# Substitutions in an antibody Fv against a mycobacterial sulfate transporter

The target is a sulfate transporter from Mycobacterium, possibly a single domain of it: MSSMSTSPTEIGDSHPPPAWENHSARFTAESNSSGVVIIAHGELDASNASQLADYVEHCIAASTAAVVDLSGLEFFGTAGFSALHLINVRCAGAKQRWAVVPSKAVSRLLRICDPDNTLPLVESVAAFRNTDGDDPNPNRLFQLVP

The starting Fv, numbered sequentially along each chain: VH: DVQLQESGPSLVKPSQTLSLTCSVTGDSDTDDLDSWIRKFPGNRLEYMGYVDSKGSVYYNPSLKSRISITRDTSKNQYYLDLNSVTTEDTATYYCANDDFDYWGQGTLVTVSA VL: DIVLTQSPATLSVTPGNSVSLSCRASQSVDIAVHWYQQKSHESPRLLIKASKTAESGIPSRFSGSGSGTDFTLSINSVETEDFGMYFCQQFETKLWTFGGGTKLEIK

Structure prediction before any mutation:
Amino acid sequence: MSSMSTSPTEIGDSHPPPAWENHSARFTAESNSSGVVIIAHGELDASNASQLADYVEHCIAASTAAVVDLSGLEFFGTAGFSALHLINVRCAGAKQRWAVVPSKAVSRLLRICDPDNTLPLVESVAAFRNTDGDDPNPNRLFQLVP
Amino acid sequence: DVQLQESGPSLVKPSQTLSLTCSVTGDSDTDDLDSWIRKFPGNRLEYMGYVDSKGSVYYNPSLKSRISITRDTSKNQYYLDLNSVTTEDTATYYCANDDFDYWGQGTLVTVSA
Amino acid sequence: DIVLTQSPATLSVTPGNSVSLSCRASQSVDIAVHWYQQKSHESPRLLIKASKTAESGIPSRFSGSGSGTDFTLSINSVETEDFGMYFCQQFETKLWTFGGGTKLEIK
């Protein structure tokens, strides 16, 4: 329904939206040949979690690999988990590769809210790129059959 | 298993600094935060703040001008300092880990002239 | 600050009967509520995480439910060791807050 367009002269390309910022959080995006990196800093709670989900959605093109770098978050509420779950469901349905880089605040909340480790986590953006085409979910540690 | 134990004086005079130590022993899977909580007479619990593994802190805004939480990783100890105490700071003080599944036994601190 | 209101303040029950304890938040905290038990002269014990997930080692007679602003701790067939204080705690905001507690006592 609503769309973001700042340059009508580019057809077939997806541009990262401008940085989003309010009093408690800042979202930015960087694109390159490996995909898009969405970076969040500050605090993620009910006041801004839907904006993160919207921001990520605008950054993701079909078949574009994405990493959501939350390593700069100092607070992460369950509204933030709900936003990540929505992204995960969408990416799974579209068979779109993605992962999350957690901060310690994010990891702490996910131990409570995602005990079955359904979200794809990686240690860093670099680790995501090194596992391109691989499942970045740590749960794959349980099964390597020699 | 993790064990936490609070130690420090049981009596502090008004206007002084309340200083407590949390000693942590045992194996920890999620050793990120050390939190301080106090329980007032009448069973009201108050979250005071934490220090994380990087030394970063968060303090309850109601205490921010008076509280300091620090750590000594070589001793696996965490410290609470509460400045300028009054009789209203009389409470049982607890430390707890980041998942709140391990709490110390608690230490009662009475603030009295 | 998010205020958690627990009711009733005191609940008298005969062992073997079942009870429900209420915790209501002044604004939505999604599922971000923990439940604790505290017996006399003991530290708080985590019972239920994130509204409904029992902590390891907690008897199956304890269960939790709720989301948003209304949360319930249920104890099926109360045993004598269950008497004591019960607290809820929210962790959806940076400042974690606790309810005023419910005292469970023998009838």

Nothing here is measured: every structure and effect on binding is a computed prediction.

## Round 1: VL F91L

Is binding better after VL F91L, in CDR-L3, or not?

Prediction: Not. It's worse, and the starting Fv remains the working design.

VL F91 rests against two hydrophobic target residues, L109 and I112. The smaller leucine reaches only I112, so it probably covers this patch less well. VL W96 gains a contact with target R108, while VL D30 loses its hydrogen bond to target T78.

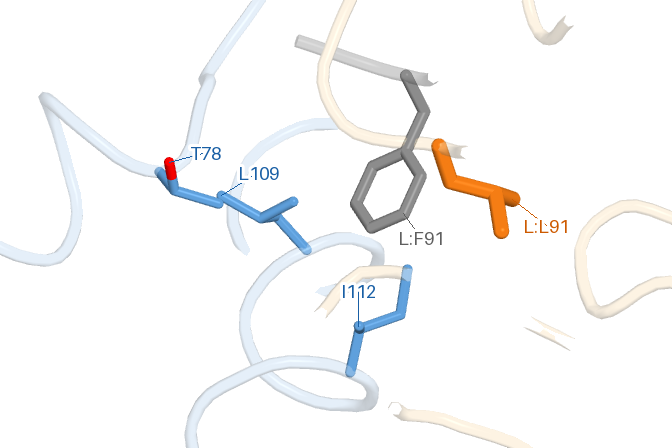
VL F91L beside target T78, L109 and I112, with the old side chain gray, the new one orange and target residues blue. Only one of the repeated predictions is pictured each time, with dashes for its possible hydrogen bonds; the text goes by what most predictions agree on, which may be fewer bonds.

## Round 2: VH T30A, VL F91W and VL E92T

What do VH T30A, VL F91W and VL E92T together do to target engagement?

Prediction: Probably far weaker engagement. None is kept.

In the working design, VH T30 in CDR-H1 touches target R111, and VL F91 covers the hydrophobic patch. VL E92 hydrogen-bonds to target T78 and to the backbone of T78 and A79. The variant cannot be placed reliably on the target, and no single substitution can be blamed.

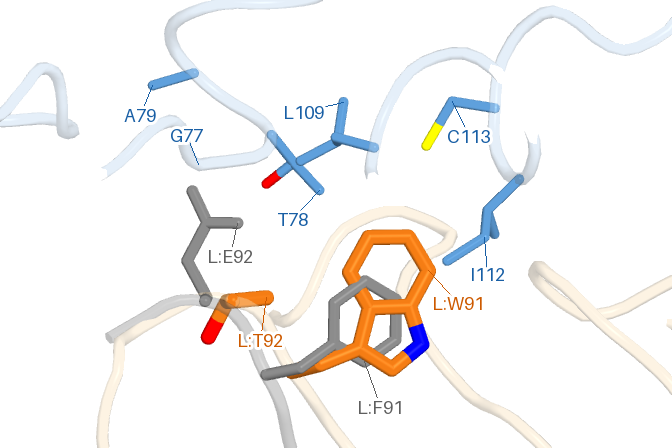
VL E92T and F91W near target G77, T78, A79, L109 and I112.

## Round 3: VL F91E

True or false: does VL F91E make the Fv bind less tightly than the working design?

Prediction: True, far less tightly. VL F91 stays.

No dependable bound structure emerges. A likely reason is that a carboxylate is costly to bury against target L109 and I112, whereas leucine at least preserves the ring's nonpolar character.

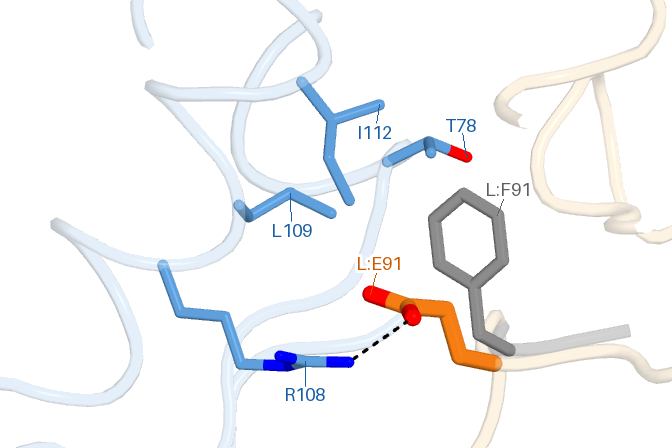
VL F91E with target T78, R108, L109 and I112.

## Round 4: VL T93E

Does VL T93E, in CDR-L3, improve binding, or not?

Prediction: Not. Binding is much worse, and the substitution is dropped.

Threonine and glutamate both only graze target F75, so the contacts do not explain the loss. An added negative charge near target D45 is one possible cause.

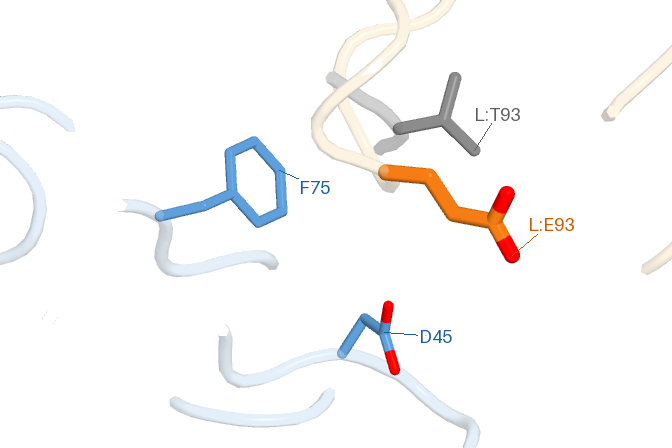
VL T93E near target D45 and F75.

## Round 5: VL A50V

What follows for target engagement from VL A50V, in CDR-L2?

Prediction: Probably little change. The working design keeps alanine.

Either side chain just brushes target I112. New contacts appear elsewhere, including a backbone hydrogen bond from VL I31 to target T78, but bring no evident benefit.

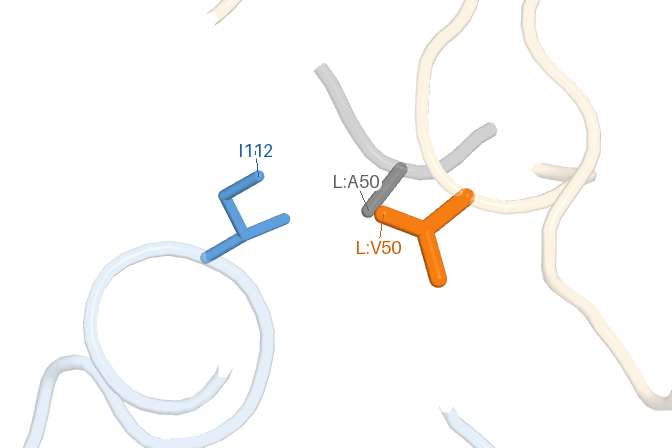
VL A50V beside target I112.

## Round 6: VH K54D

The variant with VH K54D, in CDR-H2, binds less tightly than the working design: true or false?

Prediction: False; it binds more tightly and becomes the working design.

The lysine has no lasting target contact, and the aspartate only skims target K104. Nearby, however, VH D52 gains a salt bridge with target R108. Exchanging a positive charge for a negative one plausibly suits this basic surface. Farther away, VL D30 gains contact with target A79, and VL I31 a backbone hydrogen bond to target T78.

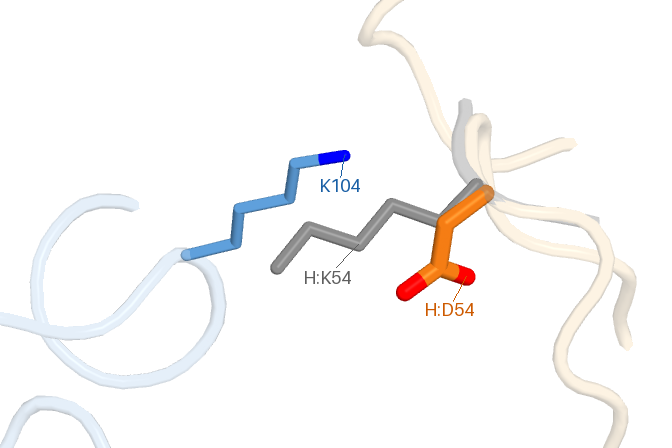
VH K54D beside target K104.

## Round 7: VL D30A, I31F and K94R

Is binding better after VL D30A, I31F and K94R, or not?

Prediction: Better, yes. All three are carried forward.

In CDR-L1, VL A30 gives up the aspartate's hydrogen bond but still lies against target T78 and A79. VL F31 keeps the isoleucine's contacts with target T78 and extends to target F81 and C113, suitable nonpolar partners for a ring. In CDR-L3, VL R94 retains the lysine's salt bridges with target E43 and E74 and its contact with F75, and adds packing against E43. VL E92 also reaches target D45. The wider coverage may explain the gain, but the credit cannot be divided.

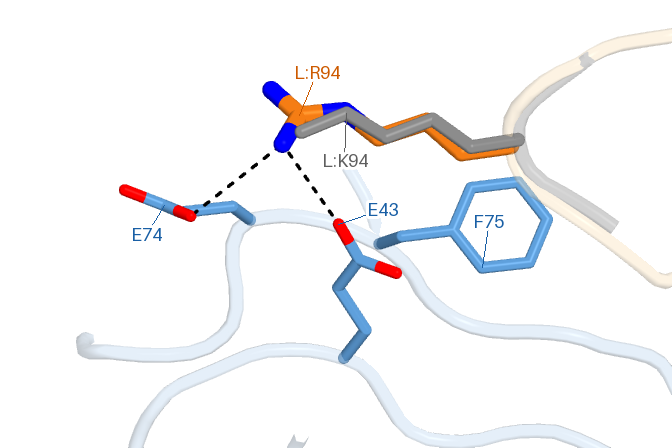
VL K94R with target E43, E74 and F75.

## Round 8: VL T93S

How does target engagement respond to VL T93S?

Prediction: Probably much weaker engagement. Serine is not adopted.

Threonine lightly touches target D45 and F75; serine, a methyl group smaller, brushes only F75. VL E92 loses its contact with target D45, and a salt bridge that VH D54 makes with target K104 in the working design disappears. The branched threonine may help hold the loop in position, though such faint direct contacts hardly account for so large a drop.

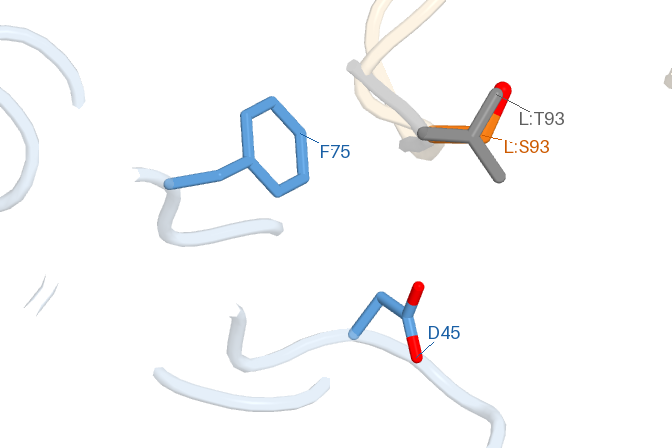
VL T93S near target D45 and F75.

## Round 9: VL T93F

The VL T93F variant holds the target less tightly than the working design: true or false?

Prediction: False; it holds more tightly, and VL F93 joins the working design.

Where threonine scarcely reaches the target, phenylalanine lies against the target loop at D45 and A46. Neighboring VL E92 also gains packing against target T78. A large, uncharged ring seems to supply a contact surface that neither serine nor glutamate offers.

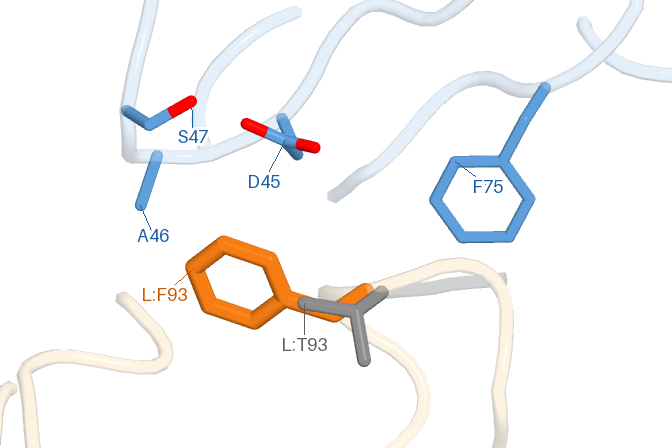
VL T93F with target D45, A46, S47 and F75.

## Round 10: VH D52Y, VL E92F and VL F93L

Is binding improved by VH D52Y, VL E92F and VL F93L, or not?

Prediction: Not. It's far worse, and all three are discarded.

VH Y52 touches target K104 but cannot replace the aspartate's salt bridges with K104 and R108. VL F92 loses the glutamate's hydrogen bonds to target T78 and to the backbone of A46, T78 and A79, leaving only glancing contacts. VL L93 no longer covers target D45 and A46. Gains elsewhere, including a salt bridge from VH D31 to target K104, evidently do not compensate. The lost polar bonds are a likely cause, though no substitution is tested alone.

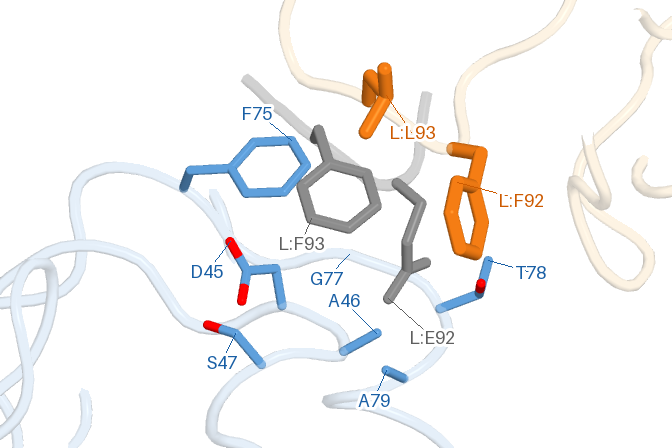
VL E92F and F93L near target D45, A46, F75, T78 and A79.

## Round 11: VL F31T, E92M and R94I

What is the consequence of VL F31T, E92M and R94I for target engagement?

Prediction: Probably far weaker engagement. The working design stands.

The variant has no trustworthy placement on the target. It lacks the ring that meets target F81 and C113, the carboxylate that bonds to the target backbone, and the positive charge that pairs with target E43 and E74. Any of these losses could contribute.

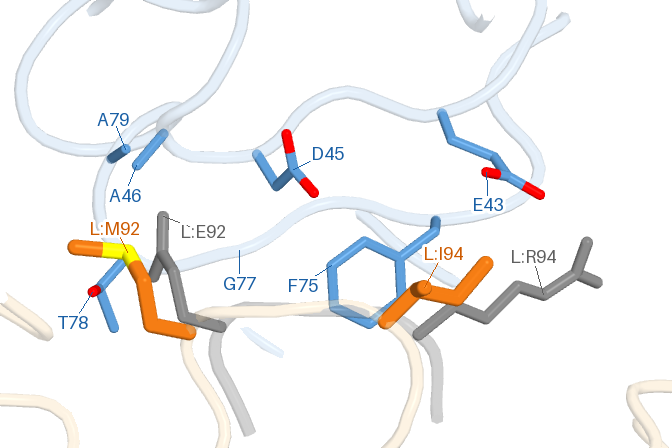
VL E92M and R94I near target E43, D45, F75, T78 and A79.

## Round 12: VL R94P

VL R94P loosens binding relative to the working design: true or false?

Prediction: True, and by a wide margin. VL R94 stays.

Proline cannot reproduce arginine's salt bridges with target E43 and E74, and its constrained backbone may distort CDR-L3. With the bound arrangement uncertain, these explanations cannot be separated.

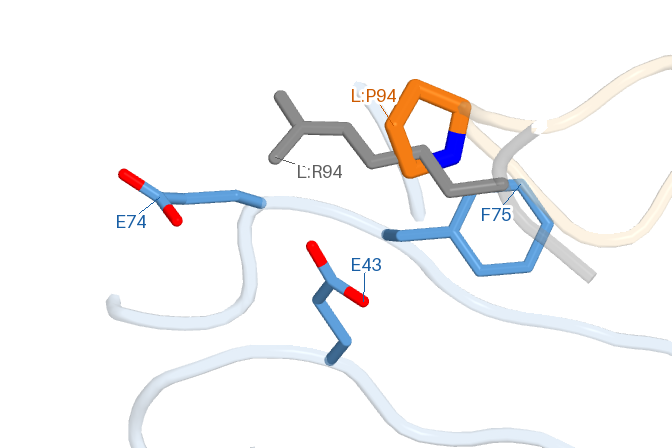
VL R94P, laid onto the working design's pose, with target E43, E74 and F75.

## Round 13: VH D99G

Is binding better after VH D99G, in CDR-H3, or not?

Prediction: Not better; about unchanged. The aspartate is retained.

Glycine loses the salt bridge to target R111 and makes no stable contact of its own. VH D98 also pairs with that arginine, which may make the second acid dispensable.

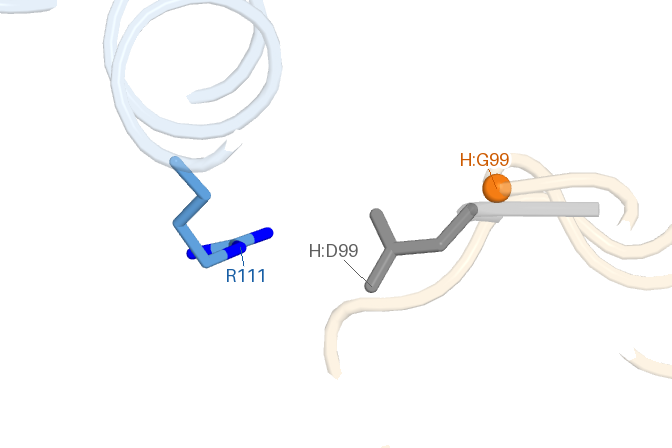
VH D99G beside target R111.

## Round 14: VH L33V

What does VH L33V, in CDR-H1, mean for target engagement?

Prediction: Probably no real change. Leucine stays.

Leucine leans on target R108, which the shorter valine hardly reaches. That packing appears to contribute little, perhaps because salt bridges already hold the arginine.

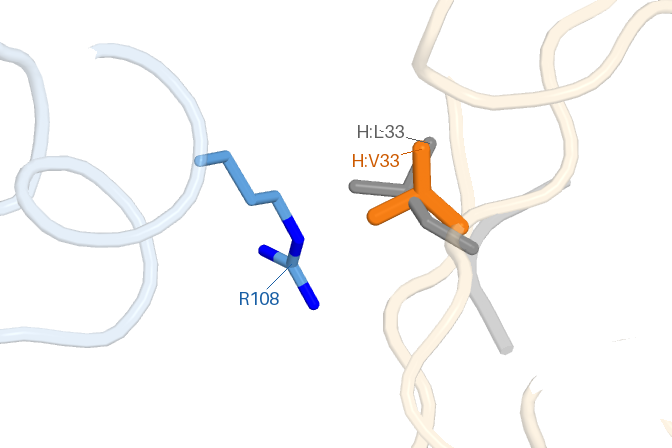
VH L33V beside target R108.

## Round 15: VL A32Q

With VL A32Q, in CDR-L1, the Fv binds less tightly than the working design: true or false?

Prediction: True, much less tightly. Alanine is kept.

VL A32 sits against target T78 and makes a backbone hydrogen bond to it. Glutamine keeps the contact but loses the bond, while VL F31 loses its own backbone bond to target T78 and its contact with C113. The longer side chain probably pushes the loop out of a close fit.

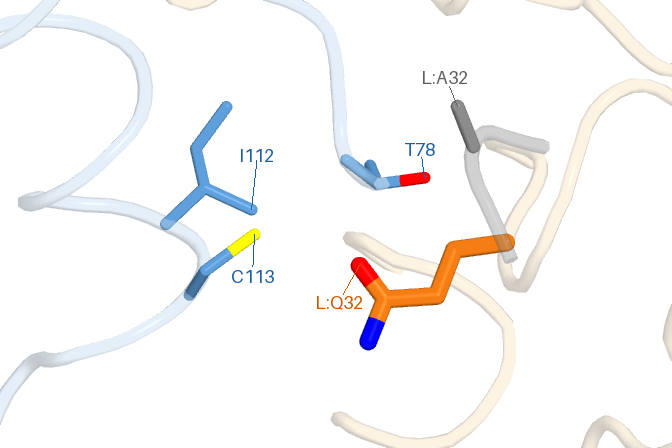
VL A32Q with target T78, I112 and C113.

## The resulting design

The best design is that of round 9, carrying VH K54D and VL D30A, I31F, T93F and K94R. It is predicted to bind far better than the starting Fv, with a confidently modelled interface.

Its sequence: VH: DVQLQESGPSLVKPSQTLSLTCSVTGDSDTDDLDSWIRKFPGNRLEYMGYVDSDGSVYYNPSLKSRISITRDTSKNQYYLDLNSVTTEDTATYYCANDDFDYWGQGTLVTVSA VL: DIVLTQSPATLSVTPGNSVSLSCRASQSVAFAVHWYQQKSHESPRLLIKASKTAESGIPSRFSGSGSGTDFTLSINSVETEDFGMYFCQQFEFRLWTFGGGTKLEIK

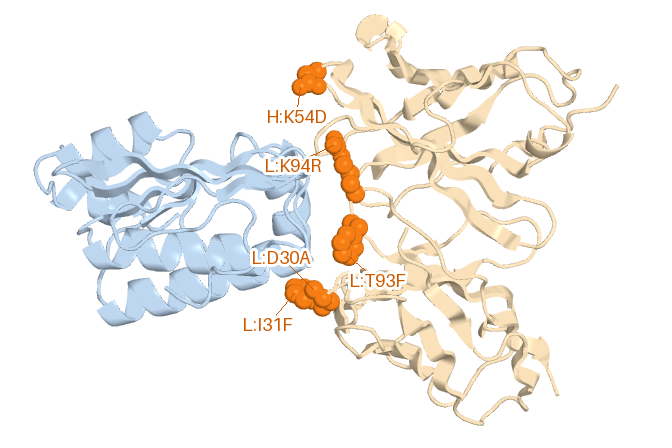
The whole complex, with the target pale blue, the binder pale orange and side chains that differ from the start as orange spheres.

## What does this target want from a binder?

The predictions favor a CDR-L3 that combines rings with well-placed charges. Phenylalanine at VL 91 covers target L109, and another at VL 93 covers target D45 and A46. Glutamate at VL 92 bonds to the target backbone, although it is never changed alone. Arginine at VL 94 pairs with target E43 and E74.

In CDR-L1, they favor a small residue at VL 32, allowing backbone bonds to target T78. A ring at VL 31 reaches target F81 and C113, though its benefit is seen only in combination. On VH, they favor acids at 52, 54 and 98 facing target K104, R108 and R111, while VH L33V and D99G are tolerated.

The changes to avoid, on these predictions, are leucine or glutamate at VL 91, serine or glutamate at VL 93, proline at VL 94, added bulk at VL 32, and combinations that remove VL E92.